# Shaping a nanobody against a tyrosine phosphatase domain protein

How can a binder grip a surface where greasy side chains lie among charged ones? Covering nonpolar surface is usually favorable, but stripping water from a neighboring charge is costly unless it finds a new partner. This site, on a tyrosine specific protein phosphatases domain-containing protein, posed that problem across several helices and loops.

Target sequence: MTDPIVLPLEKVRNPRDLGGYIGYEGRKVKMRRLLRTGKISDITPHDEKFLLNYGLTKIIDLRSPLECRKMPDSQIPGVDHIDLSISTDDNTKGGKKDLAKVFAVYRKDQYAGFRMMCDRYRSHVVKEHAQNSLHKILEVLANTENGAVLYHCSEGKDRTGIVTVMILYLLGVDMETIRQDYLYSNYMLNSYRAIRDQKMKEDGENLCFRANMRILGSVSDAFLDTSLIAIEKEFGGIDNYLREKVGVTPQLRDRLRELYLED

Starting nanobody: DVQLQESGGGSVQAGGSLTLSCTASGLFLIRYSYGWYRQAPGKERELIATIGVKRVTKYKDSVQGRFIITRDNTGDNTKSTVTLQMNRLKPEDTAVYYCNTKDMMDLTETWGQGTRVTVSS

This is the structural model for those sequences.
């Protein structure tokens, strides 16, 4: 199993190159073409220079419009910035949640965060908006002859992870490799979760609250399987889902393999 | 997205009191912690007081018992007022005072522009 390739960025979480995975007909995913990260809202001059030298040409922001307004991406000269959100601002009732009520539940119910994440992962594949965005993401990839495309959400773990599953599947990477790439986000985000937990502990939050916040900052087989099982039960499996709901034609799939797999 | 505006600085004689105010505006302010920092001429900026989401406070030893940090969120948590009550002021409290906030979820920081406090003998 090929180890994930981690990019040496200072202010970007979870930064990885998808190159090197074995895909269709034993052909490796190309290096310097498909990058996954957390948000790029506070990059250093070093990070900008590295990405430009690495061939970055396009950034796809998977975050909701609200997240983009809160923490706008850094603008990198010569790089196209494309907003293709996986979820909308109105995924919650009334457009905003009462966070005080949510936090009160987290202090009492150790599984509340887990259930929220499972619901979110189902939403990321069953909602028409998400399916339409995934199609558009794949069209951006199919129209990128040279250079790197970077796609991201906030921490690069959930929405980015689901998009990565679909991309690697279309490139013919085996599902166990895809799952290990998805789960690697826990390793990449260990320090982020630890710092967050320490601040909550210092603020007097109980273990139940902190456990919920930790699972919200994690990836899990249970989360990914919520997406995959929904695809199986509601859409007849991932091949049918990609064809019928996302709109992936054989021509689009073949084009992606041509562009992103080594000869 | 979070914007901070400090006020309440000025000049006071030793032994006097001042109240600094920091008004934060933005979304999801309930998940933010706040701090007051100060920077005296020729010195590094130092943290002097913090207040967390659950209003747990911490103070630097040099201000403990003299300074009181409080916070109040209004409406739908789109506005927050953070106050630093400074009592029994000393000339060594002379500095530019900065309001700082940290988002608990994504760990980002935002700084105010600062407000000057001068304590004369």
């Amino acid at each position: 199993m090929t180890d994930p390739i981690v990019l040496p960025l200072e202010k970007v979480r979870n930064p990885r190159d998808l190159g090197g995975y074995i895909g269709y007909e034993g052909r490796k995913v190309k290096m310097r073409r498909l990058l996954r990260t957390g948000k790029i809202s506070d990059i250093t001059p070093h990070d900008e220079k590295f990405l430009l030298n690495y061939g970055l040409t396009k950034i796809i922001d998977l975050r909701s419009p609200l997240e983009c307004r809160k923490m706008p991406d850094s603008q990198i000269p010569g790089v196209d910035h494309i907003d293709l959100s996986i979820s909308t601002d109105d995924n919650t009732k009334g457009g905003k949640k009462d966070l005080a009520k949510v936090f009160a539940v987290y202090r009492k119910d150790q599984y509340a965060g887990f259930r929220m994440m499972c619901d979110r992962y189902r939403s990321h594949v069953v909602k028409e908006h998400a399916q339409n965005s995934l199609h558009k993401i794949l069209e951006v990839l199919a129209n990128t002859e040279n250079g790197a495309v970077l796609y991201h959400c906030s921490e690069g773990k959930d929405r980015t992870g689901i998009v990565t599953v679909m991309i690697l599947y279309l490139l013919g990477v085996d599902m166990e490799t895809i799952r290990q790439d998805y789960l690697y986000s826990n390793y990449m985000l260990n320090s982020y979760r630890a710092i967050r937990d320490q601040k909550m502990k210092e603020d007097g939050e109980n273990l139940c609250f902190r456990a919920n916040m930790r699972i919200l900052g994690s990836v899990s087989d249970a989360f990914l399987d919520t997406s995959l099982i929904a695809i199986e039960k509601e859409f007849g499996g991932i091949d049918n889902y990609l064809r019928e709901k996302v709109g992936v034609t054989p021509q689009l799939r073949d084009r992606l393999r041509e562009l992103y797999l080594e000869d | 997205d979070v914007q901070l505006q400090e006020s309440g600085g000025g000049s006071v004689q030793a032994g006097g009191s001042l109240t600094l105010s920091c008004t934060a505006s933005g979304l999801f302010l309930i998940r933010y912690s706040y701090g007051w920092y100060r920077q005296a001429p020729g010195k590094e900026r130092e943290l002097i007081a913090t207040i967390g989401v659950k209003r747990v406070t911490k103070y630097k030893d040099s201000v403990q018992g003299r300074f009181i940090i409080t916070r109040d969120n209004t409406g739908d948590n789109t506005k927050s007022t953070v106050t630093l009550q400074m009592n029994r002021l000393k000339p060594e409290d002379t500095a530019v005072y900065y309001c700082n906030t940290k988002d608990m979820m994504d760990l980002t920081e935002t700084w105010g522009q600062g407000t000057r406090v001068t304590v004369s003998s």

All structures and binding outcomes were computed, and none was measured in the lab. Residues are numbered sequentially along each chain, without an antibody numbering scheme, and CDR1 to CDR3 are the nanobody's binding loops. Each mutant was built on and compared with the current lead, initially the starting nanobody.

## Y32Q+V56K

The Y32Q+V56K mutant was expected to bind about as tightly as the current lead, and was not kept. In CDR1, Tyr32 had hydrogen-bonded to target Lys70, whereas Gln32 found no steady partner. In CDR2, Lys56 rested against target Asp203, as valine had. Binder Leu27 also left target Leu66. Neither lost contact appeared essential.

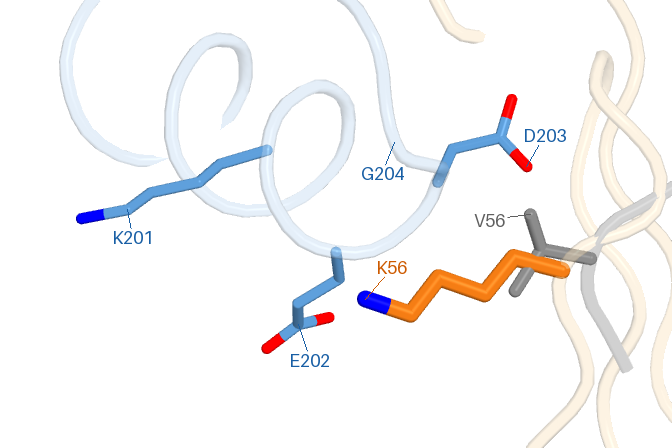
V56K beside target Glu202, Asp203 and Gly204, with the old side chain gray, the new one orange and target residues blue. Each close-up shows one of several predicted models, with close polar atoms joined by dashes; the text goes by what most predictions agree on, which may be fewer bonds.

## Y32D+L107T

Y32D+L107T was predicted to be a weaker binder and was dropped. Tyr32 had bonded to target Lys70, and Leu107 in CDR3 had leaned on target Tyr192 and Ile195. The mutant could not be placed reliably. Smaller, polar threonine may have covered that nonpolar patch poorly, but the aspartate could equally have been responsible.

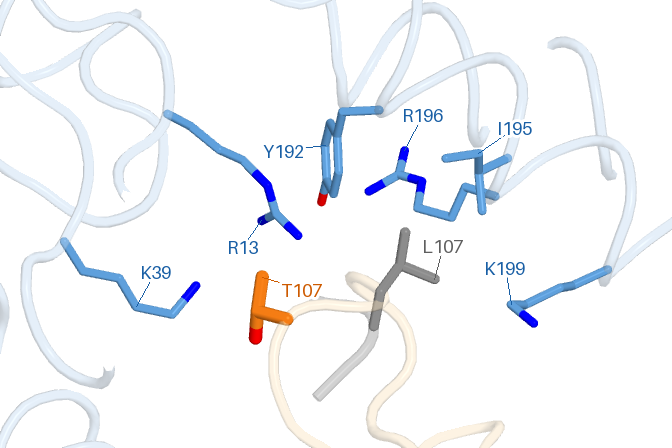
L107T laid onto the earlier design's pose, near target Tyr192, Ile195 and Arg196.

## R31Q+G52H

Bearing R31Q+G52H, the nanobody was predicted to bind less strongly, so the current lead stayed. Arg31 in CDR1 had lain against target Phe103, close to the like charge of target Lys70, while Gly52 in CDR2 had only grazed target Asp203. No dependable pose emerged. Losing arginine's packing or crowding in a histidine could each have hurt.

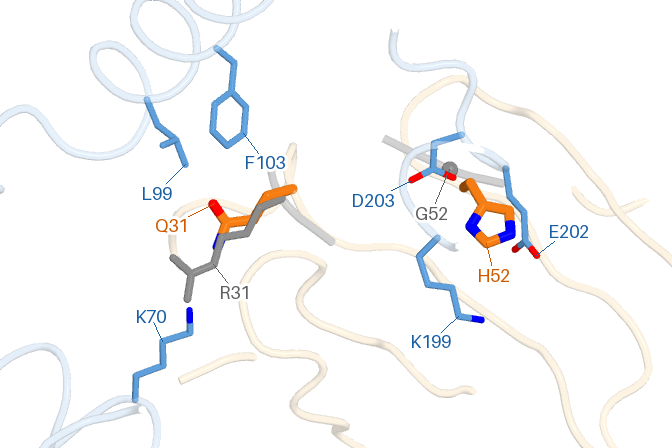
R31Q+G52H with target Lys70, Phe103 and Asp203.

## V56P

V56P hurt predicted binding and was set aside. Val56 had touched target Asp203, but the mutant's position on the target was uncertain. Proline restricts the backbone and removes an amide hydrogen, which may have disfavored the shape CDR2 adopted in this particular sequence.

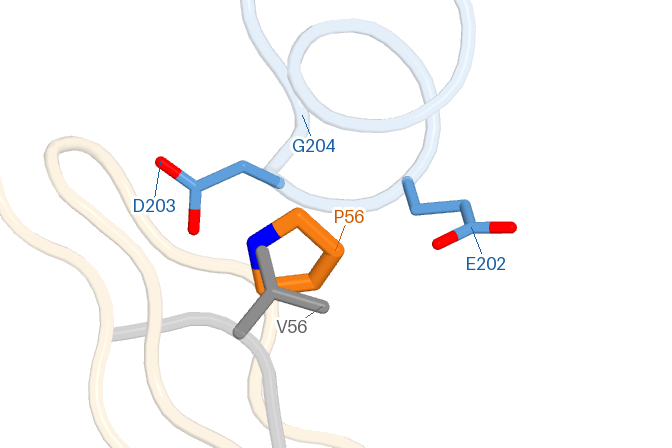
V56P near target Glu202, Asp203 and Gly204.

## T108D

With T108D, predicted engagement was enhanced, and this mutant became the current lead. Thr108 in CDR3 had rested on target Met71. Aspartate kept that contact and added salt bridges to target Lys39 and Lys70. Placing a carboxylate between these positive charges probably outweighed the losses elsewhere: binder Tyr32's hydrogen bond to target Lys70 and binder Lys54's packing against target Asp203.

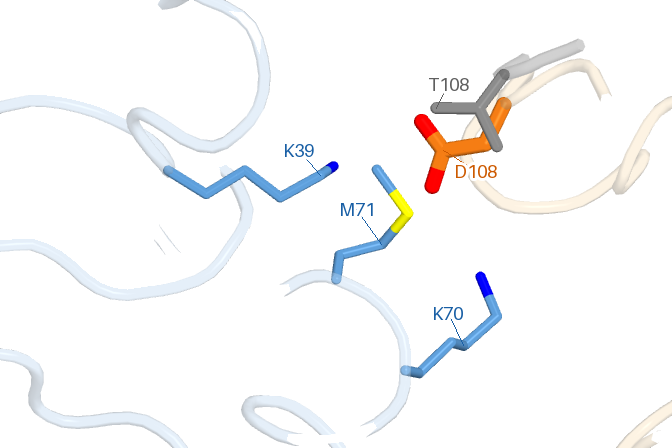
T108D with target Lys39, Lys70 and Met71.

## L107F

L107F underperformed the current lead in predicted binding and was discarded. Leu107 had nestled against target Tyr192, Ile195 and Arg196; phenylalanine retained these and reached target Lys199, which binder Lys102 no longer touched. The contacts did not clearly explain the loss, though a rigid ring may have fitted less comfortably than leucine.

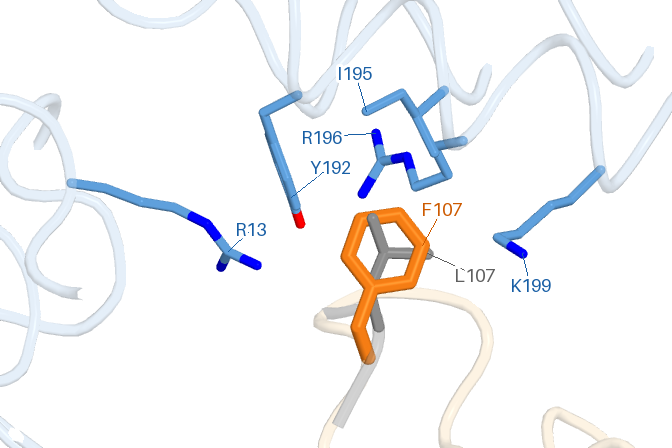
L107F among target Tyr192, Ile195, Arg196 and Lys199.

## V56K

V56K alone was expected to leave binding about as tight, and the current lead stood. Like valine, lysine lay against target Asp203 without forming a salt bridge. Opposite charges need suitable geometry to pair, and proximity brought no evident benefit here.

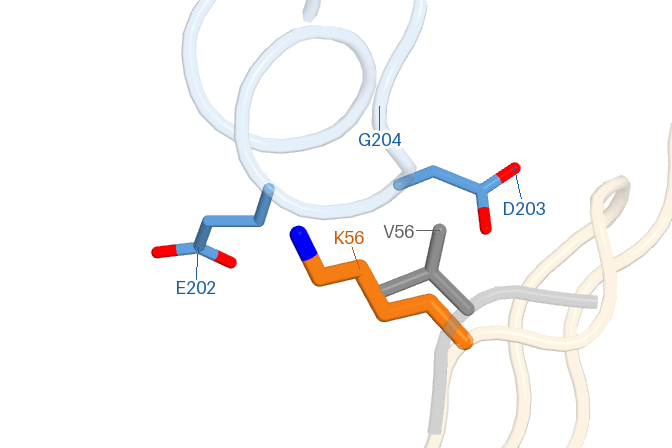
V56K alongside target Glu202, Asp203 and Gly204.

## K54S+V56P

K54S+V56P was predicted to be a far stronger binder and became the current lead. In CDR2, Lys54 had hydrogen-bonded with target Asp203 and Gly204 but sat near the positive charge of target Arg107. Ser54 instead tucked against target Arg107 and Phe209 and hydrogen-bonded to target Glu205. Pro56 lay on target Gly204 and Glu205, where valine had met Asp203.

Elsewhere, binder Val53 lost its backbone bond to target Asp203, binder Lys102 moved away from target Lys199, and binder Leu27 and Tyr32 engaged target Lys70. Relieving repulsion may have let CDR2 settle into an arrangement that accommodated proline. Since V56P alone had hurt earlier, its effect probably depended on the surrounding sequence.

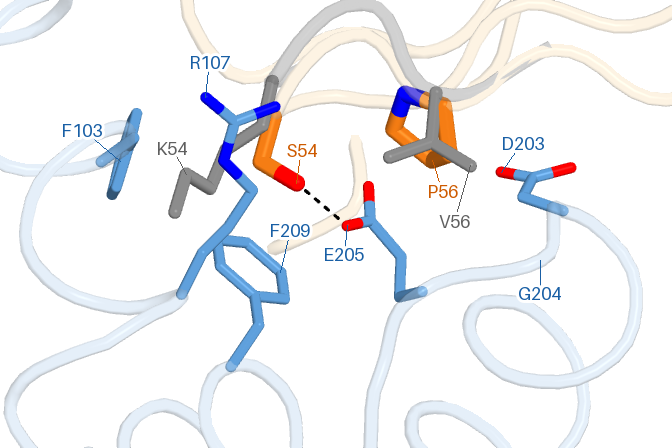
K54S+V56P with the old binder laid onto the new pose, near target Arg107, Gly204, Glu205 and Phe209.

## M104Q

Carrying M104Q, the nanobody was predicted to bind far less strongly, and the change was rejected. Met104 in CDR3 had pressed against target Lys199 and Met200; the mutant had no trustworthy pose. Glutamine is similar in length but polar, suggesting that methionine's hydrophobic character mattered.

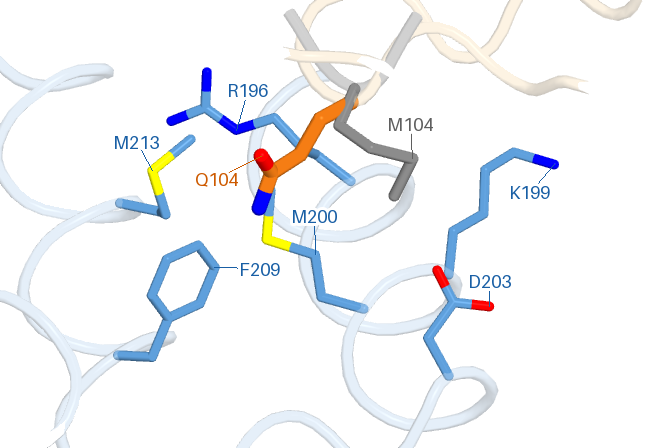
M104Q laid onto the earlier design's pose, beside target Lys199, Met200 and Phe209.

## I30L+R55G+K102S

Together, I30L+R55G+K102S helped predicted binding, and all three changes entered the current lead. In CDR1, Ile30 had touched target Leu99, Ala100 and Phe103, while leucine kept only Leu99. Position 55 in CDR2 merely brushed target Glu205 before and after. In CDR3, Lys102 had skimmed target Lys199 and Asp203, and serine skimmed only Lys199.

Binder Asp106 gained packing against target Lys39, while binder Met104 left target Met200. Shedding positive charge near a lysine-rich site or freeing the CDR2 backbone might have helped, but no single change could be credited.

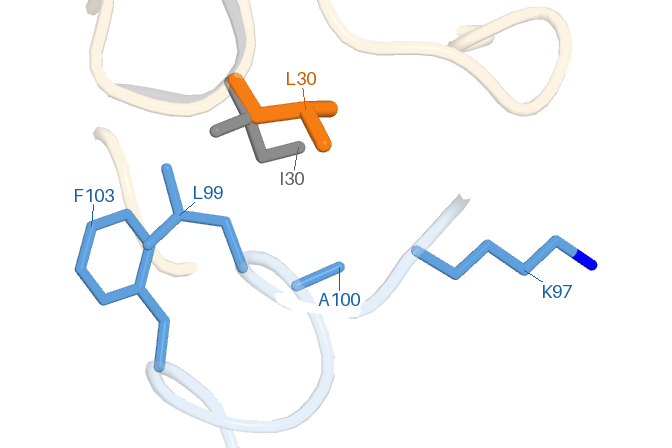
I30L with target Leu99, Ala100 and Phe103.

## D106W+D108N

With D106W+D108N, modelled engagement was severely impaired, and the current lead was retained. In CDR3, Asp106 had formed salt bridges with target Lys39 and Lys70, and Asp108 with Lys70. Trp106 spread over both lysines and target Met71 and Ser154, while Asn108 touched Met71. The added packing, and a new bridge from binder Asp1 to target Lys70, apparently could not replace the loop's charge pairing. The cost of each change remained unresolved.

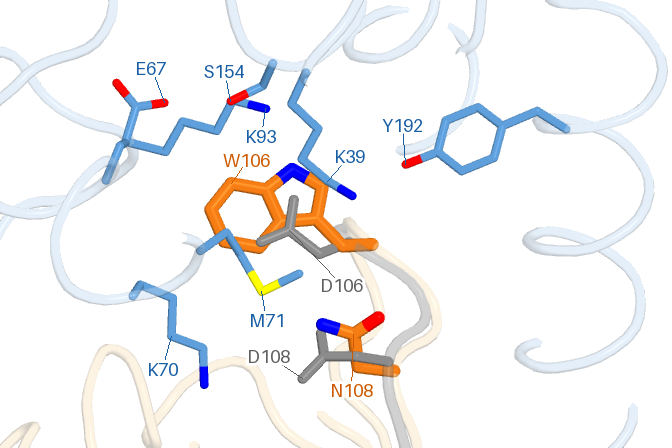
D106W+D108N among target Lys39, Lys70, Met71 and Ser154.

## R31Y

R31Y fell short of the current lead in computed binding and was not kept. Tyrosine preserved arginine's contact with target Phe103, added target Leu99 and removed a positive charge near target Lys70, all seemingly favorable. However, binder Asp108 lost its salt bridge to Lys70, so a cost in another loop may have outweighed the local gain.

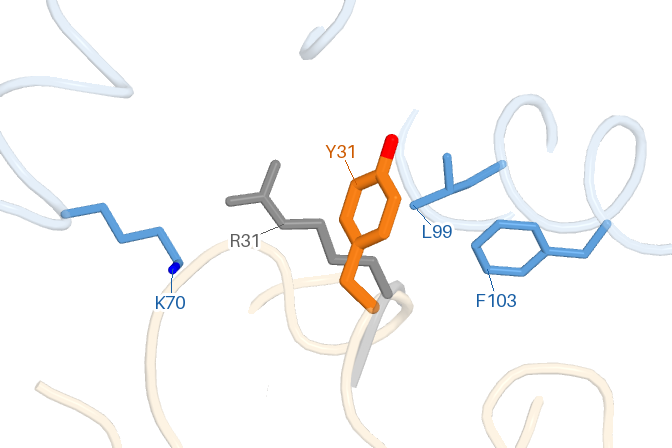
R31Y near target Lys70, Leu99 and Phe103.

## S54K

The S54K mutant was expected to bind far more weakly and was dropped. Serine had fitted against target Arg107 and Phe209, hydrogen-bonding to Arg107 and target Glu205. Lysine gained a salt bridge to Glu205 but lost Phe209 and brought positive charge back beside Arg107. CDR2 returned toward target Asp203, and binder Leu27 lost target Arg69 and Lys70. This reversal isolated serine's importance in this background, with charge and bulk both plausible causes.

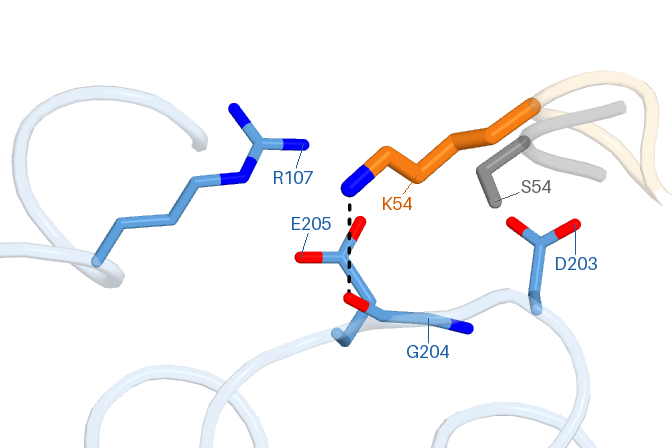
S54K with the old binder laid onto the new pose, beside target Arg107, Asp203 and Glu205.

## S54Y

S54Y was predicted to be a far weaker binder and was rejected. No reliable pose showed what replaced serine's contacts with target Arg107, Glu205 and Phe209. Tyrosine is also neutral and carries a hydroxyl, so the result suggested that serine's small size mattered.

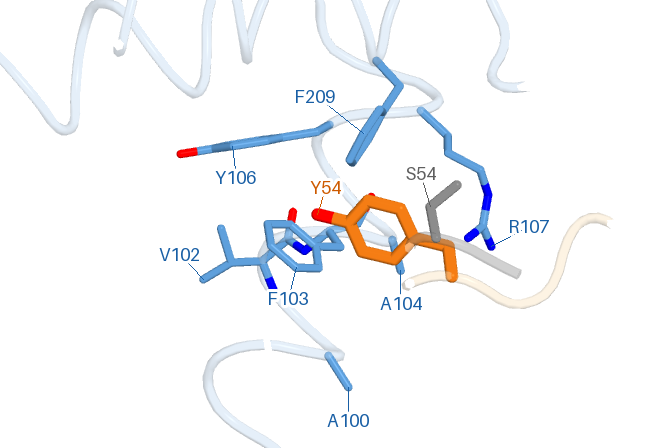
S54Y laid onto the earlier design's pose, among target Phe103, Tyr106, Arg107 and Phe209.

## G55A

Bearing G55A, the nanobody was predicted to bind much less strongly, so glycine stayed. Gly55 had scarcely reached target Glu205, and alanine only grazed Glu205 and Asp203. Elsewhere, some contacts formed and others broke, including binder Lys58's hydrogen bond to the backbone of target Glu202. Direct contacts hardly explained so large an effect. Glycine permits backbone angles that are unfavorable for alanine, and the turn between Ser54 and Pro56 may have needed them.

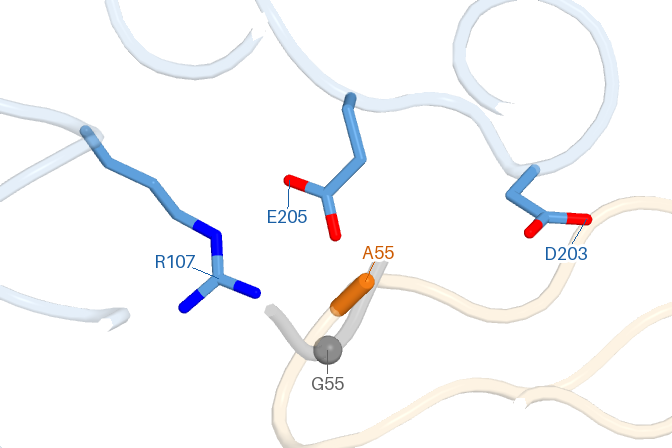
G55A with target Arg107, Asp203 and Glu205.

## Y32R

Y32R helped predicted binding and was carried into the current lead. Tyr32 had rested on target Lys70 and hydrogen-bonded to it, whereas arginine simply placed a like charge nearby. Binder Met104 regained target Met200, which may have contributed, but the local contacts did not explain the improvement.

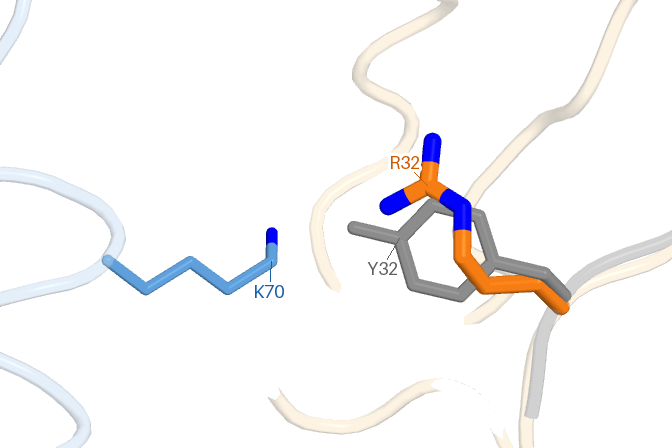
Y32R beside target Lys70.

## L30Y+S54E

With L30Y+S54E, predicted engagement was greatly impaired, and neither change was kept. Leu30 had touched target Leu99, and Ser54 had engaged target Arg107, Glu205 and Phe209. The mutant could not be positioned with confidence. Glutamate might have been too large or repelled by Glu205, though the tyrosine could also have been at fault.

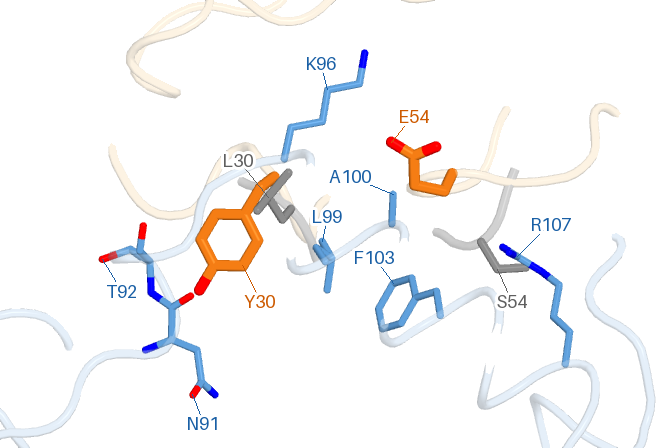
L30Y+S54E near target Leu99, Ala100, Phe103 and Arg107.

## The final design

The best design was the mutant that introduced Y32R, carrying I30L+Y32R+K54S+R55G+V56P+K102S+T108D in all. It had a confidently modelled interface and was predicted to bind far better than the starting nanobody.

Final sequence: DVQLQESGGGSVQAGGSLTLSCTASGLFLLRRSYGWYRQAPGKERELIATIGVSGPTKYKDSVQGRFIITRDNTGDNTKSTVTLQMNRLKPEDTAVYYCNTSDMMDLDETWGQGTRVTVSS

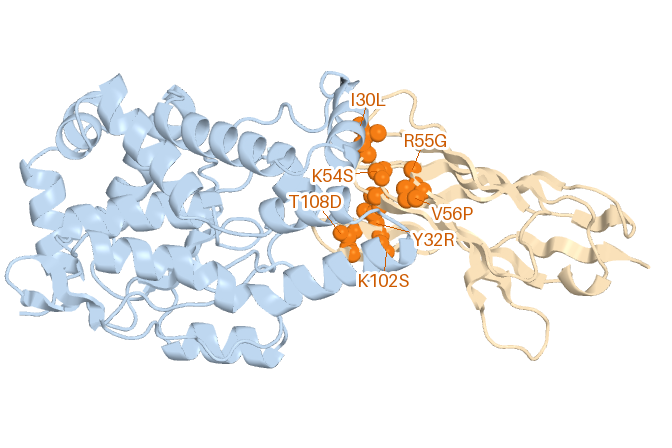
The whole final complex, with the target pale blue, the binder pale orange and side chains that differ from the start as orange spheres.

## What this target wants from a binder

In CDR3, the predictions favored acidic side chains facing the target's lysines: Asp103, Asp106 and Asp108 paired with target Lys70, and Asp106 also with target Lys39. Alongside them, they favored flexible nonpolar residues, with Met104 against target Lys199 and Met200, and Leu107 against target Tyr192, Ile195 and Arg196.

In CDR2, they favored a small hydrogen-bonding serine at 54, close to target Arg107, Glu205 and Phe209, followed by glycine at 55. Proline at 56 was favored only in company with that serine. In CDR1, Leu27, Phe28 and Leu30 supplied nonpolar packing, while arginine was preferred to tyrosine at 31 and 32 despite the nearby target Lys70.

The predictions argued against bulk at 54, even a methyl group at 55, polar glutamine at 104, an aromatic ring at 107, and replacing the acids at 106 and 108 together.